Mutating a minibinder against cowpea Syntaxin 1B/2/3

Target, Syntaxin 1B/2/3 from Vigna unguiculata (possibly a single domain): MDKFFEDVEDVKEDMRSVEMLYRKLQEANEESKTAKAMKEIRARMDKDVELVLKHVKVVKGKLEVLERSNVANRSLPGCGPGSPADRTRTSVVSGLGKKLKDMMAIA

Starting binder: SSSDEEIKEEIFSILERIQSLLRQIARALKAGDFEKAQKALQSLIKAKRELIAAVQELDDDNEEFISIVKEIITKIAALIRVIQS

In silico complex, binder last:
């Protein structure tokens, strides 16, 4: 009779051990899914960051080209400082430059 | 802990919003719509700050998760500096 109750207590302990191992396995599985999801988000984020950088470089490069072209065009006949063409080009370049500077001043 | 799971869900939500904002900035810059780009950049800076705060609430037991999120924060901060340079 005493052996029977000892065997019952051993079974209860084994059942508690199995439950604990099952919970640990569930936690490890959930951590693995979370880590995979984070790595996928990081990979997508890297792509989006590269796309933004590409367009920033293009925008800055185009503004530089426009500024150089405006300076160069002032040497053309009828395009000197204050001419109608110069005023139009200067207004466009100045407007784009102000928008870019305003974006940079957000910080 | 159970509060860590709520914080991780918040972090995933913030990251999804950051991804949307990055795409909005990219599209706006491509289109030359600097007003939209500026507004999205302001929201991105705010979302980055929210992400930093959420990560700081996590228990140290989440070291690998925190490390990945911190790498993302560093990349976003570097991007913002490039945009503003």
């Amino acid at each position: 009779m005493d052996k029977f109750f000892e065997d019952v207590e051993d079974v209860k302990e084994d059942m508690r051990s199995v439950e604990m191992l099952y919970r640990k396995l569930q936690e490890a599985n959930e951590e693995s899914k979370t880590a995979k999801a984070m790595k996928e988000i990081r990979a997508r984020m890297d792509k989006d960051v590269e796309l933004v950088l590409k367009h920033v470089k293009v925008v800055k490069g185009k503004l530089e080209v426009l500024e150089r072209s405006n300076v160069a065009n002032r040497s053309l006949p009828g395009c000197g400082p204050g001419s109608p063409a110069d005023r139009t080009r200067t207004s466009v370049v100045s407007g784009l430059g102000k928008k870019l500077k305003d974006m940079m001043a957000i910080a | 802990s159970s509060s860590d799971e709520e914080i991780k869900e918040e972090i995933f939500s913030i990251l999804e919003r950051i991804q949307s904002l990055l795409r909005q900035i990219a599209r706006a810059l491509k289109a030359g719509d600097f007003e939209k780009a500026q507004k999205a950049l302001q929201s991105l800076i705010k979302a980055k700050r929210e992400l930093i705060a959420a990560v700081q609430e996590l228990d140290d037991d989440n070291e690998e998760f925190i490390s990945i999120v911190k790498e993302i924060i560093t990349k976003i901060a570097a991007l913002i500096r490039v945009i503003q340079s």

All structures and binding outcomes here are computer predictions, not measurements.

1. Q: The starting binder is the first template, the design a variant must beat. Its K30, on helix 1, rests against target H55. What does K30Q do?

A: Predicted binding is unchanged, and the template stays. Q30 lies against H55 just as the lysine does, which suggests that this contact does not need a positive charge.

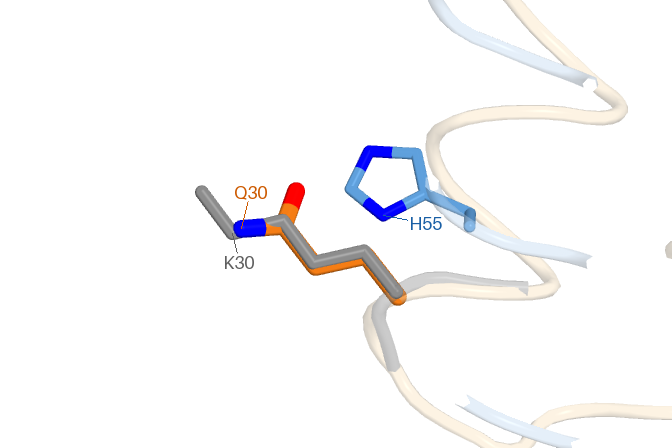
K30Q beside target H55, with the old side chain in gray, the new one in orange and target residues in blue. Dashes in these pictures mark polar contacts in a single prediction; some don't hold up in repeat predictions, and the text doesn't count them.

2. Q: Binder E64, on helix 3, has no lasting contact with the target. How does the shorter acid of E64D fare?

A: It makes no real difference to predicted binding and is not kept. D64 also has no stable partner, and elsewhere binder L15 loses touch with target M45. Preserving the charge at a position so little involved probably changes little.

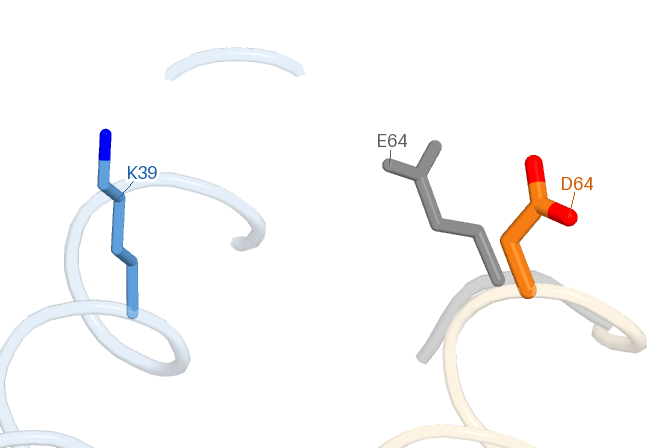
E64D, shown with target K39.

3. Q: On helix 3, binder V82 touches target L53 and has a backbone hydrogen bond with target K60. What follows from V82E?

A: Predicted binding is greatly improved, and this variant becomes the template. E82 retains both interactions. Elsewhere, binder E64 gains a salt bridge to target K39, while binder I83 loses contact with target V52. These changes do not readily explain so large a gain. One plausible reason is that a negative side chain suits the neighborhood of the positive K60 better than a hydrophobic one.

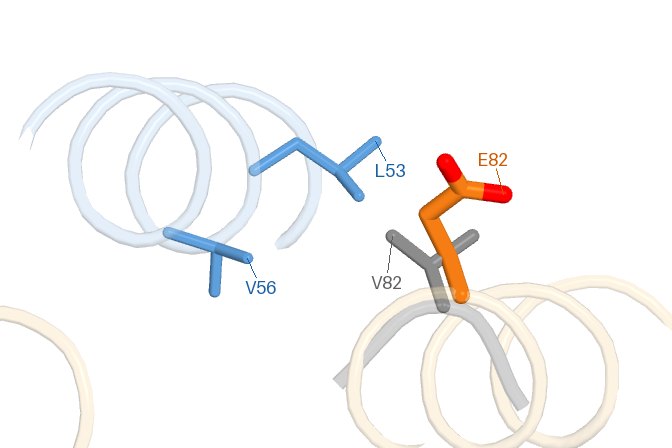
V82E, shown with target L53 and V56.

4. Q: Binder Q38, on helix 2, hydrogen-bonds to the backbone of target D102 and touches target M103 and I106. What is the effect of Q38R?

A: Predicted binding stays level, so Q38 is retained. The arginine lies against D102 and M103 without the hydrogen bond or the I106 contact, and forms no salt bridge with the aspartate. The bridge from binder E64 to target K39 also disappears. Neither polar interaction appears essential.

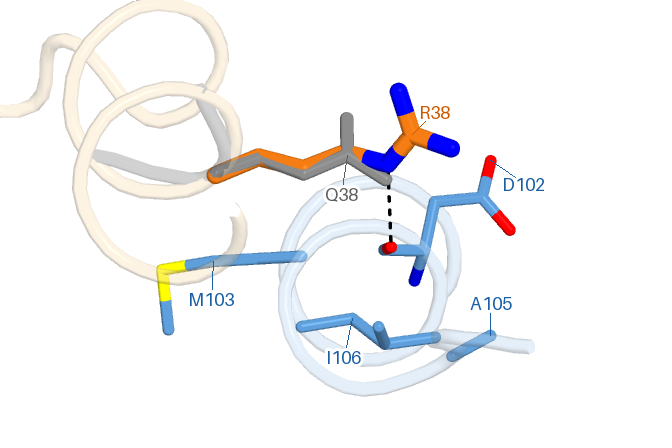
Q38R, shown with target D102, M103, A105 and I106.

5. Q: Near the end of helix 3, binder Q84 touches target M104 and hydrogen-bonds to its backbone. What happens with Q84Y?

A: The template stands, because predicted binding is unchanged. Y84 stretches along target M104, A105, I106 and A107, hydrogen-bonding to the backbone of I106 and A107. Most of this is the target's terminal loop, which may be too mobile for extra contact to count for much.

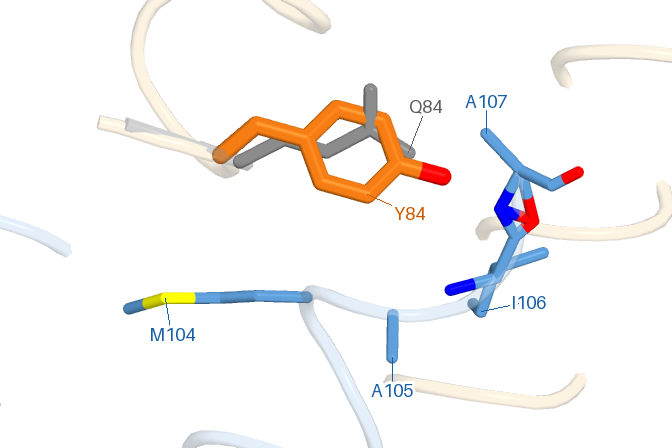
Q84Y, shown with target M104, A105, I106 and A107.

6. Q: Binder Q42, on helix 2, sits against target I106. Does Q42E alter predicted binding?

A: It is essentially the same, and the mutation is dropped. E42 still touches I106. Glutamate and glutamine are nearly identical in shape, and the new charge finds no partner on the target, which probably accounts for the tie.

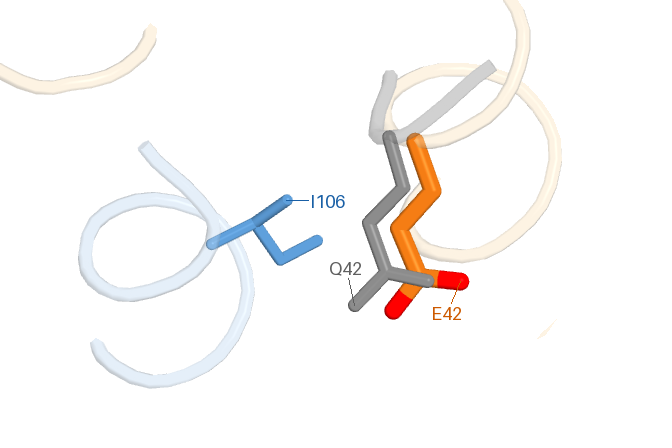
Q42E, shown with target I106.

7. Q: Binder Q19, on helix 1, lies against target M45. What comes of Q19D?

A: Predicted binding is improved, and Q19D joins V82E in the template. D19 keeps the M45 contact and forms a salt bridge with target R44, although it also sits near the like charge of target D48. A helical turn away, binder E16 now pairs with R44 too and touches target I41, while binder R23 gains contact with D48. Binder E64 loses its bridge to target K39, and binder K75 no longer nestles against target D46. The likely explanation is that acidic side chains around R44 outweigh these losses and any repulsion from D48.

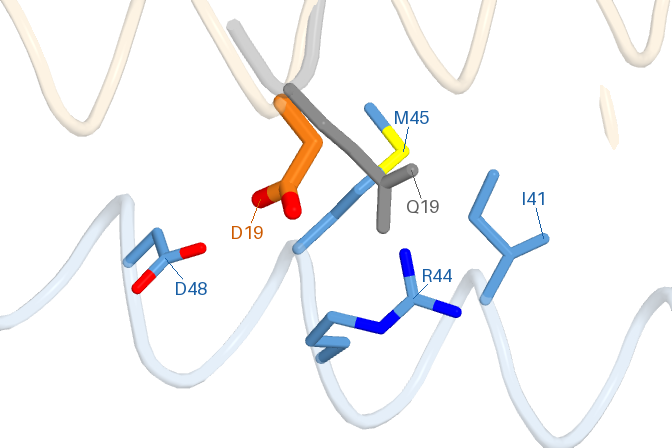
Q19D, shown with target I41, R44, M45 and D48.

8. Q: Binder L79, on helix 3, meets a hydrophobic patch made of target V49, V52 and L53. How does L79T compare?

A: Predicted binding holds steady, and leucine stays. The smaller, more polar threonine reaches only V49. Meanwhile binder I76 picks up target M45, binder S85 gains a backbone hydrogen bond with target K60, and binder R23 comes near the like charge of target R44. Either the new contacts compensate, or full coverage of the patch from position 79 is unnecessary.

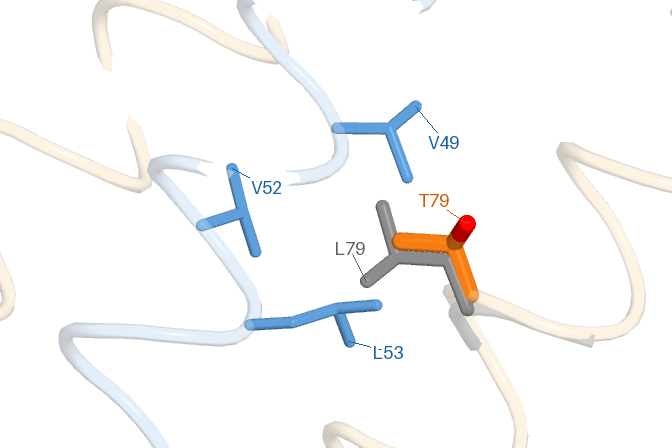
L79T, shown with target V49, V52 and L53.

9. Q: The methyl group of binder A26, on helix 1, touches target L51 and V52. What does adding a hydroxyl through A26S do?

A: The variant ties with the template in predicted binding and is set aside. S26 keeps L51, gives up V52 and hydrogen-bonds to target H55. Binder Q84 gains a hydrogen bond to the backbone of target I106, and binder R23 again approaches target R44. Trading a hydrophobic contact for a polar one seems to come out even.

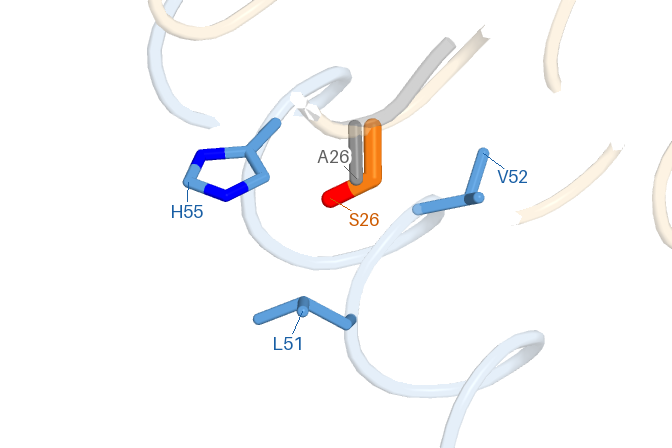
A26S, shown with target L51, V52 and H55.

10. Q: Binder A37, on helix 2, only grazes target M104. What is the result of A37M?

A: Predicted binding is unchanged, so alanine remains. The longer methionine does settle against M104, and binder I68 and Q84 gain contact with target R42 and A105, respectively. However, binder Q38 loses its hydrogen bond to the backbone of target D102, and binder R23 nears target R44. The gains may be too small to outweigh these shifts.

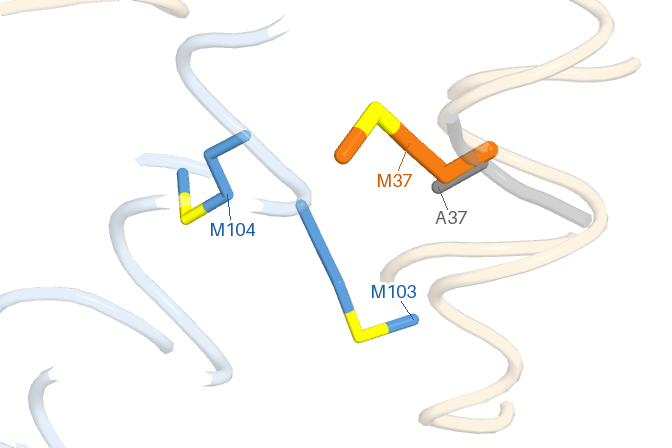
A37M, shown with target M103 and M104.

11. Q: The template still has L79 against target V49, V52 and L53. What about L79V, which is shorter but still hydrophobic?

A: No clear change in predicted binding results, and the template is kept. Like threonine, valine touches only V49, while binder I68 gains contact with target R42. Since the polar and nonpolar replacements behave alike, leucine's reach to V52 and L53 looks dispensable.

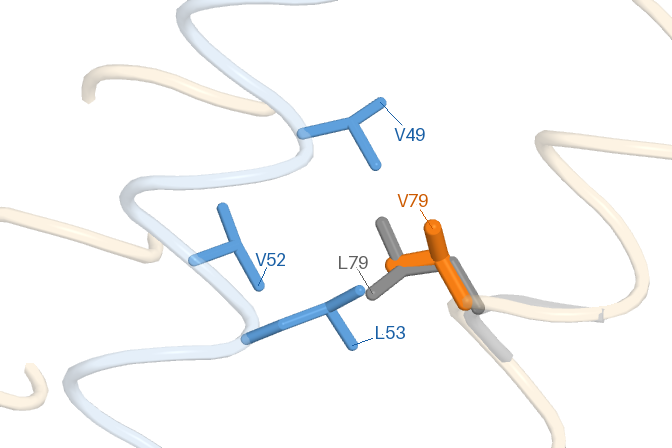
L79V, shown with target V49, V52 and L53.

12. Q: Binder E35, on helix 2, just brushes target M103. What happens when E35G removes its side chain?

A: Predicted binding is unaffected, and the mutation is not adopted. G35 has no persistent target contact. Binder S85 gains a backbone hydrogen bond with target K60, and binder I72 loses touch with target R42. The glutamate probably contributes little to the interface, though glycine is generally a poor choice for helix stability.

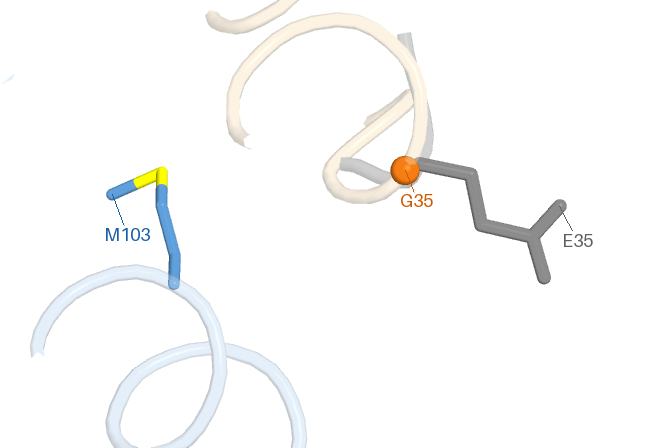
E35G, shown with target M103.

13. Q: In the current template, binder Q38 touches target M103 and hydrogen-bonds to the backbone of target D102 and M103. How does Q38E perform?

A: Glutamine stays, as predicted binding is much the same. E38 touches M103 and I106 but loses the hydrogen bonds, as expected of a carboxylate that cannot donate to backbone carbonyls. Binder I45 and Q84 gain contact with target A107, binder L41 and I83 let go of target I106 and V52, respectively, and binder R23 nears target R44. With neutral, positive and negative residues all comparable, position 38 appears indifferent to charge.

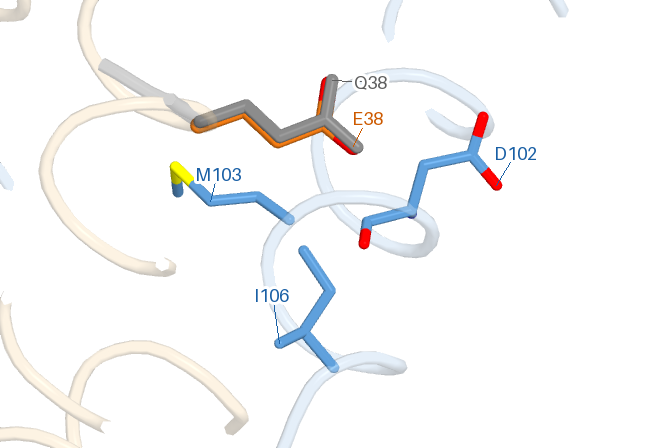
Q38E, shown with target D102, M103 and I106.

14. Q: Binder E82 now touches target L53 and holds target K60 through both a backbone hydrogen bond and a salt bridge. What does E82D do?

A: Predicted binding is unchanged, and glutamate is carried forward. D82 keeps L53 but neither bond to K60. Binder S85 also loses a hydrogen bond to K60, while binder F34 gains contact with target K99. That particular salt bridge is therefore unlikely to explain the advantage over valine. A negative charge in the area may be enough, though the contacts do not settle the matter.

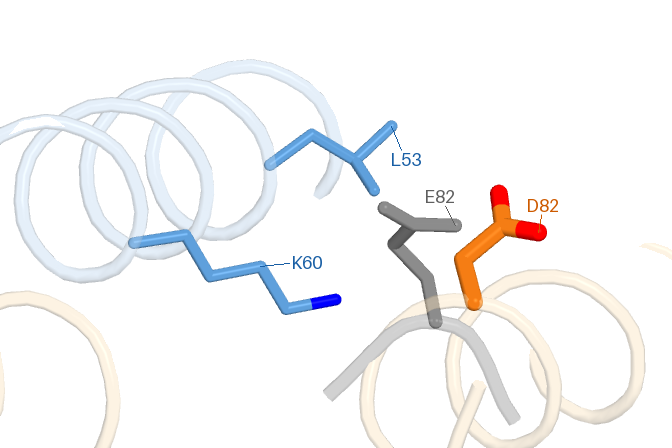
E82D, shown with target L53 and K60.

15. Q: Binder F34, on helix 2, sits against the hydrophobic target residues V59, L100 and M103. What is the effect of F34W?

A: The larger ring leaves predicted binding where it is, and phenylalanine is retained. W34 touches the same residues, while binder S85 gains a backbone hydrogen bond with target K60. The added bulk reaches no new partner, which may be why it brings no benefit.

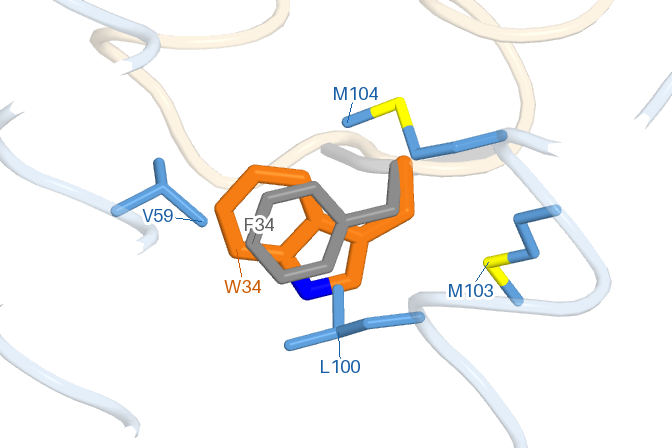
F34W, shown with target V59, L100, M103 and M104.

16. Q: Binder L29, on helix 1, contacts target H55 and V56. How does L29W fare?

A: Predicted binding is improved, and the variant becomes the template. W29 keeps H55 and V56 and extends to target V59, L100 and M104. Elsewhere, binder Q84 hydrogen-bonds to the backbone of target I106, binder S85 gains a backbone hydrogen bond with target K60, binder Q38 loses its bond to target D102, and binder R23 nears target R44. Those shifts also occur in variants with unchanged predictions, so the gain probably comes from the broad indole ring covering hydrophobic surface that leucine leaves open.

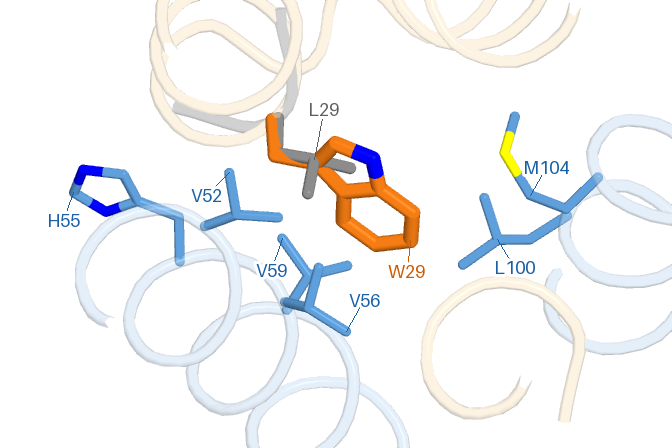
L29W, shown with target V52, H55, V56, V59, L100 and M104.

The best design overall is Q19D+L29W+V82E, with greatly improved predicted binding over the start and a confidently modelled interface.

Final binder: SSSDEEIKEEIFSILERIDSLLRQIARAWKAGDFEKAQKALQSLIKAKRELIAAVQELDDDNEEFISIVKEIITKIAALIREIQS

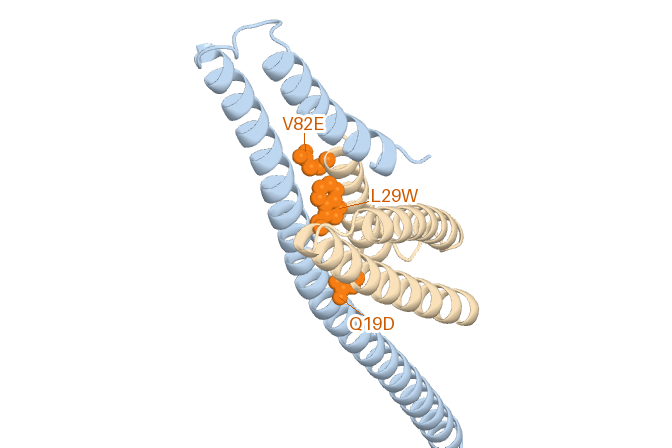
The final complex, with the target in pale blue, the binder in pale orange and the side chains that differ from the start as orange spheres.

The predictions favor a binder that covers the target's long hydrophobic stripe and matches the charges beside it. Binder F12, L15, I18, F65, I68 and I72 cover the stretch around target M38, I41 and M45, while binder L22, I25 and I83 gather at target V52. Binder E71, K75 and R23 form salt bridges with target R42, D46 and D48, respectively. None of these binder residues is mutated here, so their importance is inferred from the structure alone.

The clearest predicted preferences are an acid at binder position 82, near target K60, where glutamate and aspartate do about equally well; aspartate at position 19, facing target R44; and tryptophan at position 29, spanning target H55, V56, V59, L100 and M104. Either phenylalanine or tryptophan serves at position 34, alanine or serine at 26, and leucine, valine or threonine at 79.

No variant shows clearly reduced predicted binding, so the main thing to avoid is giving up those gains by returning to valine at 82, glutamine at 19 or leucine at 29. The predictions also offer no reward for the changes tried at binder positions 30, 35, 37, 38, 42, 64 and 84, even when they add contact with the target's terminal loop.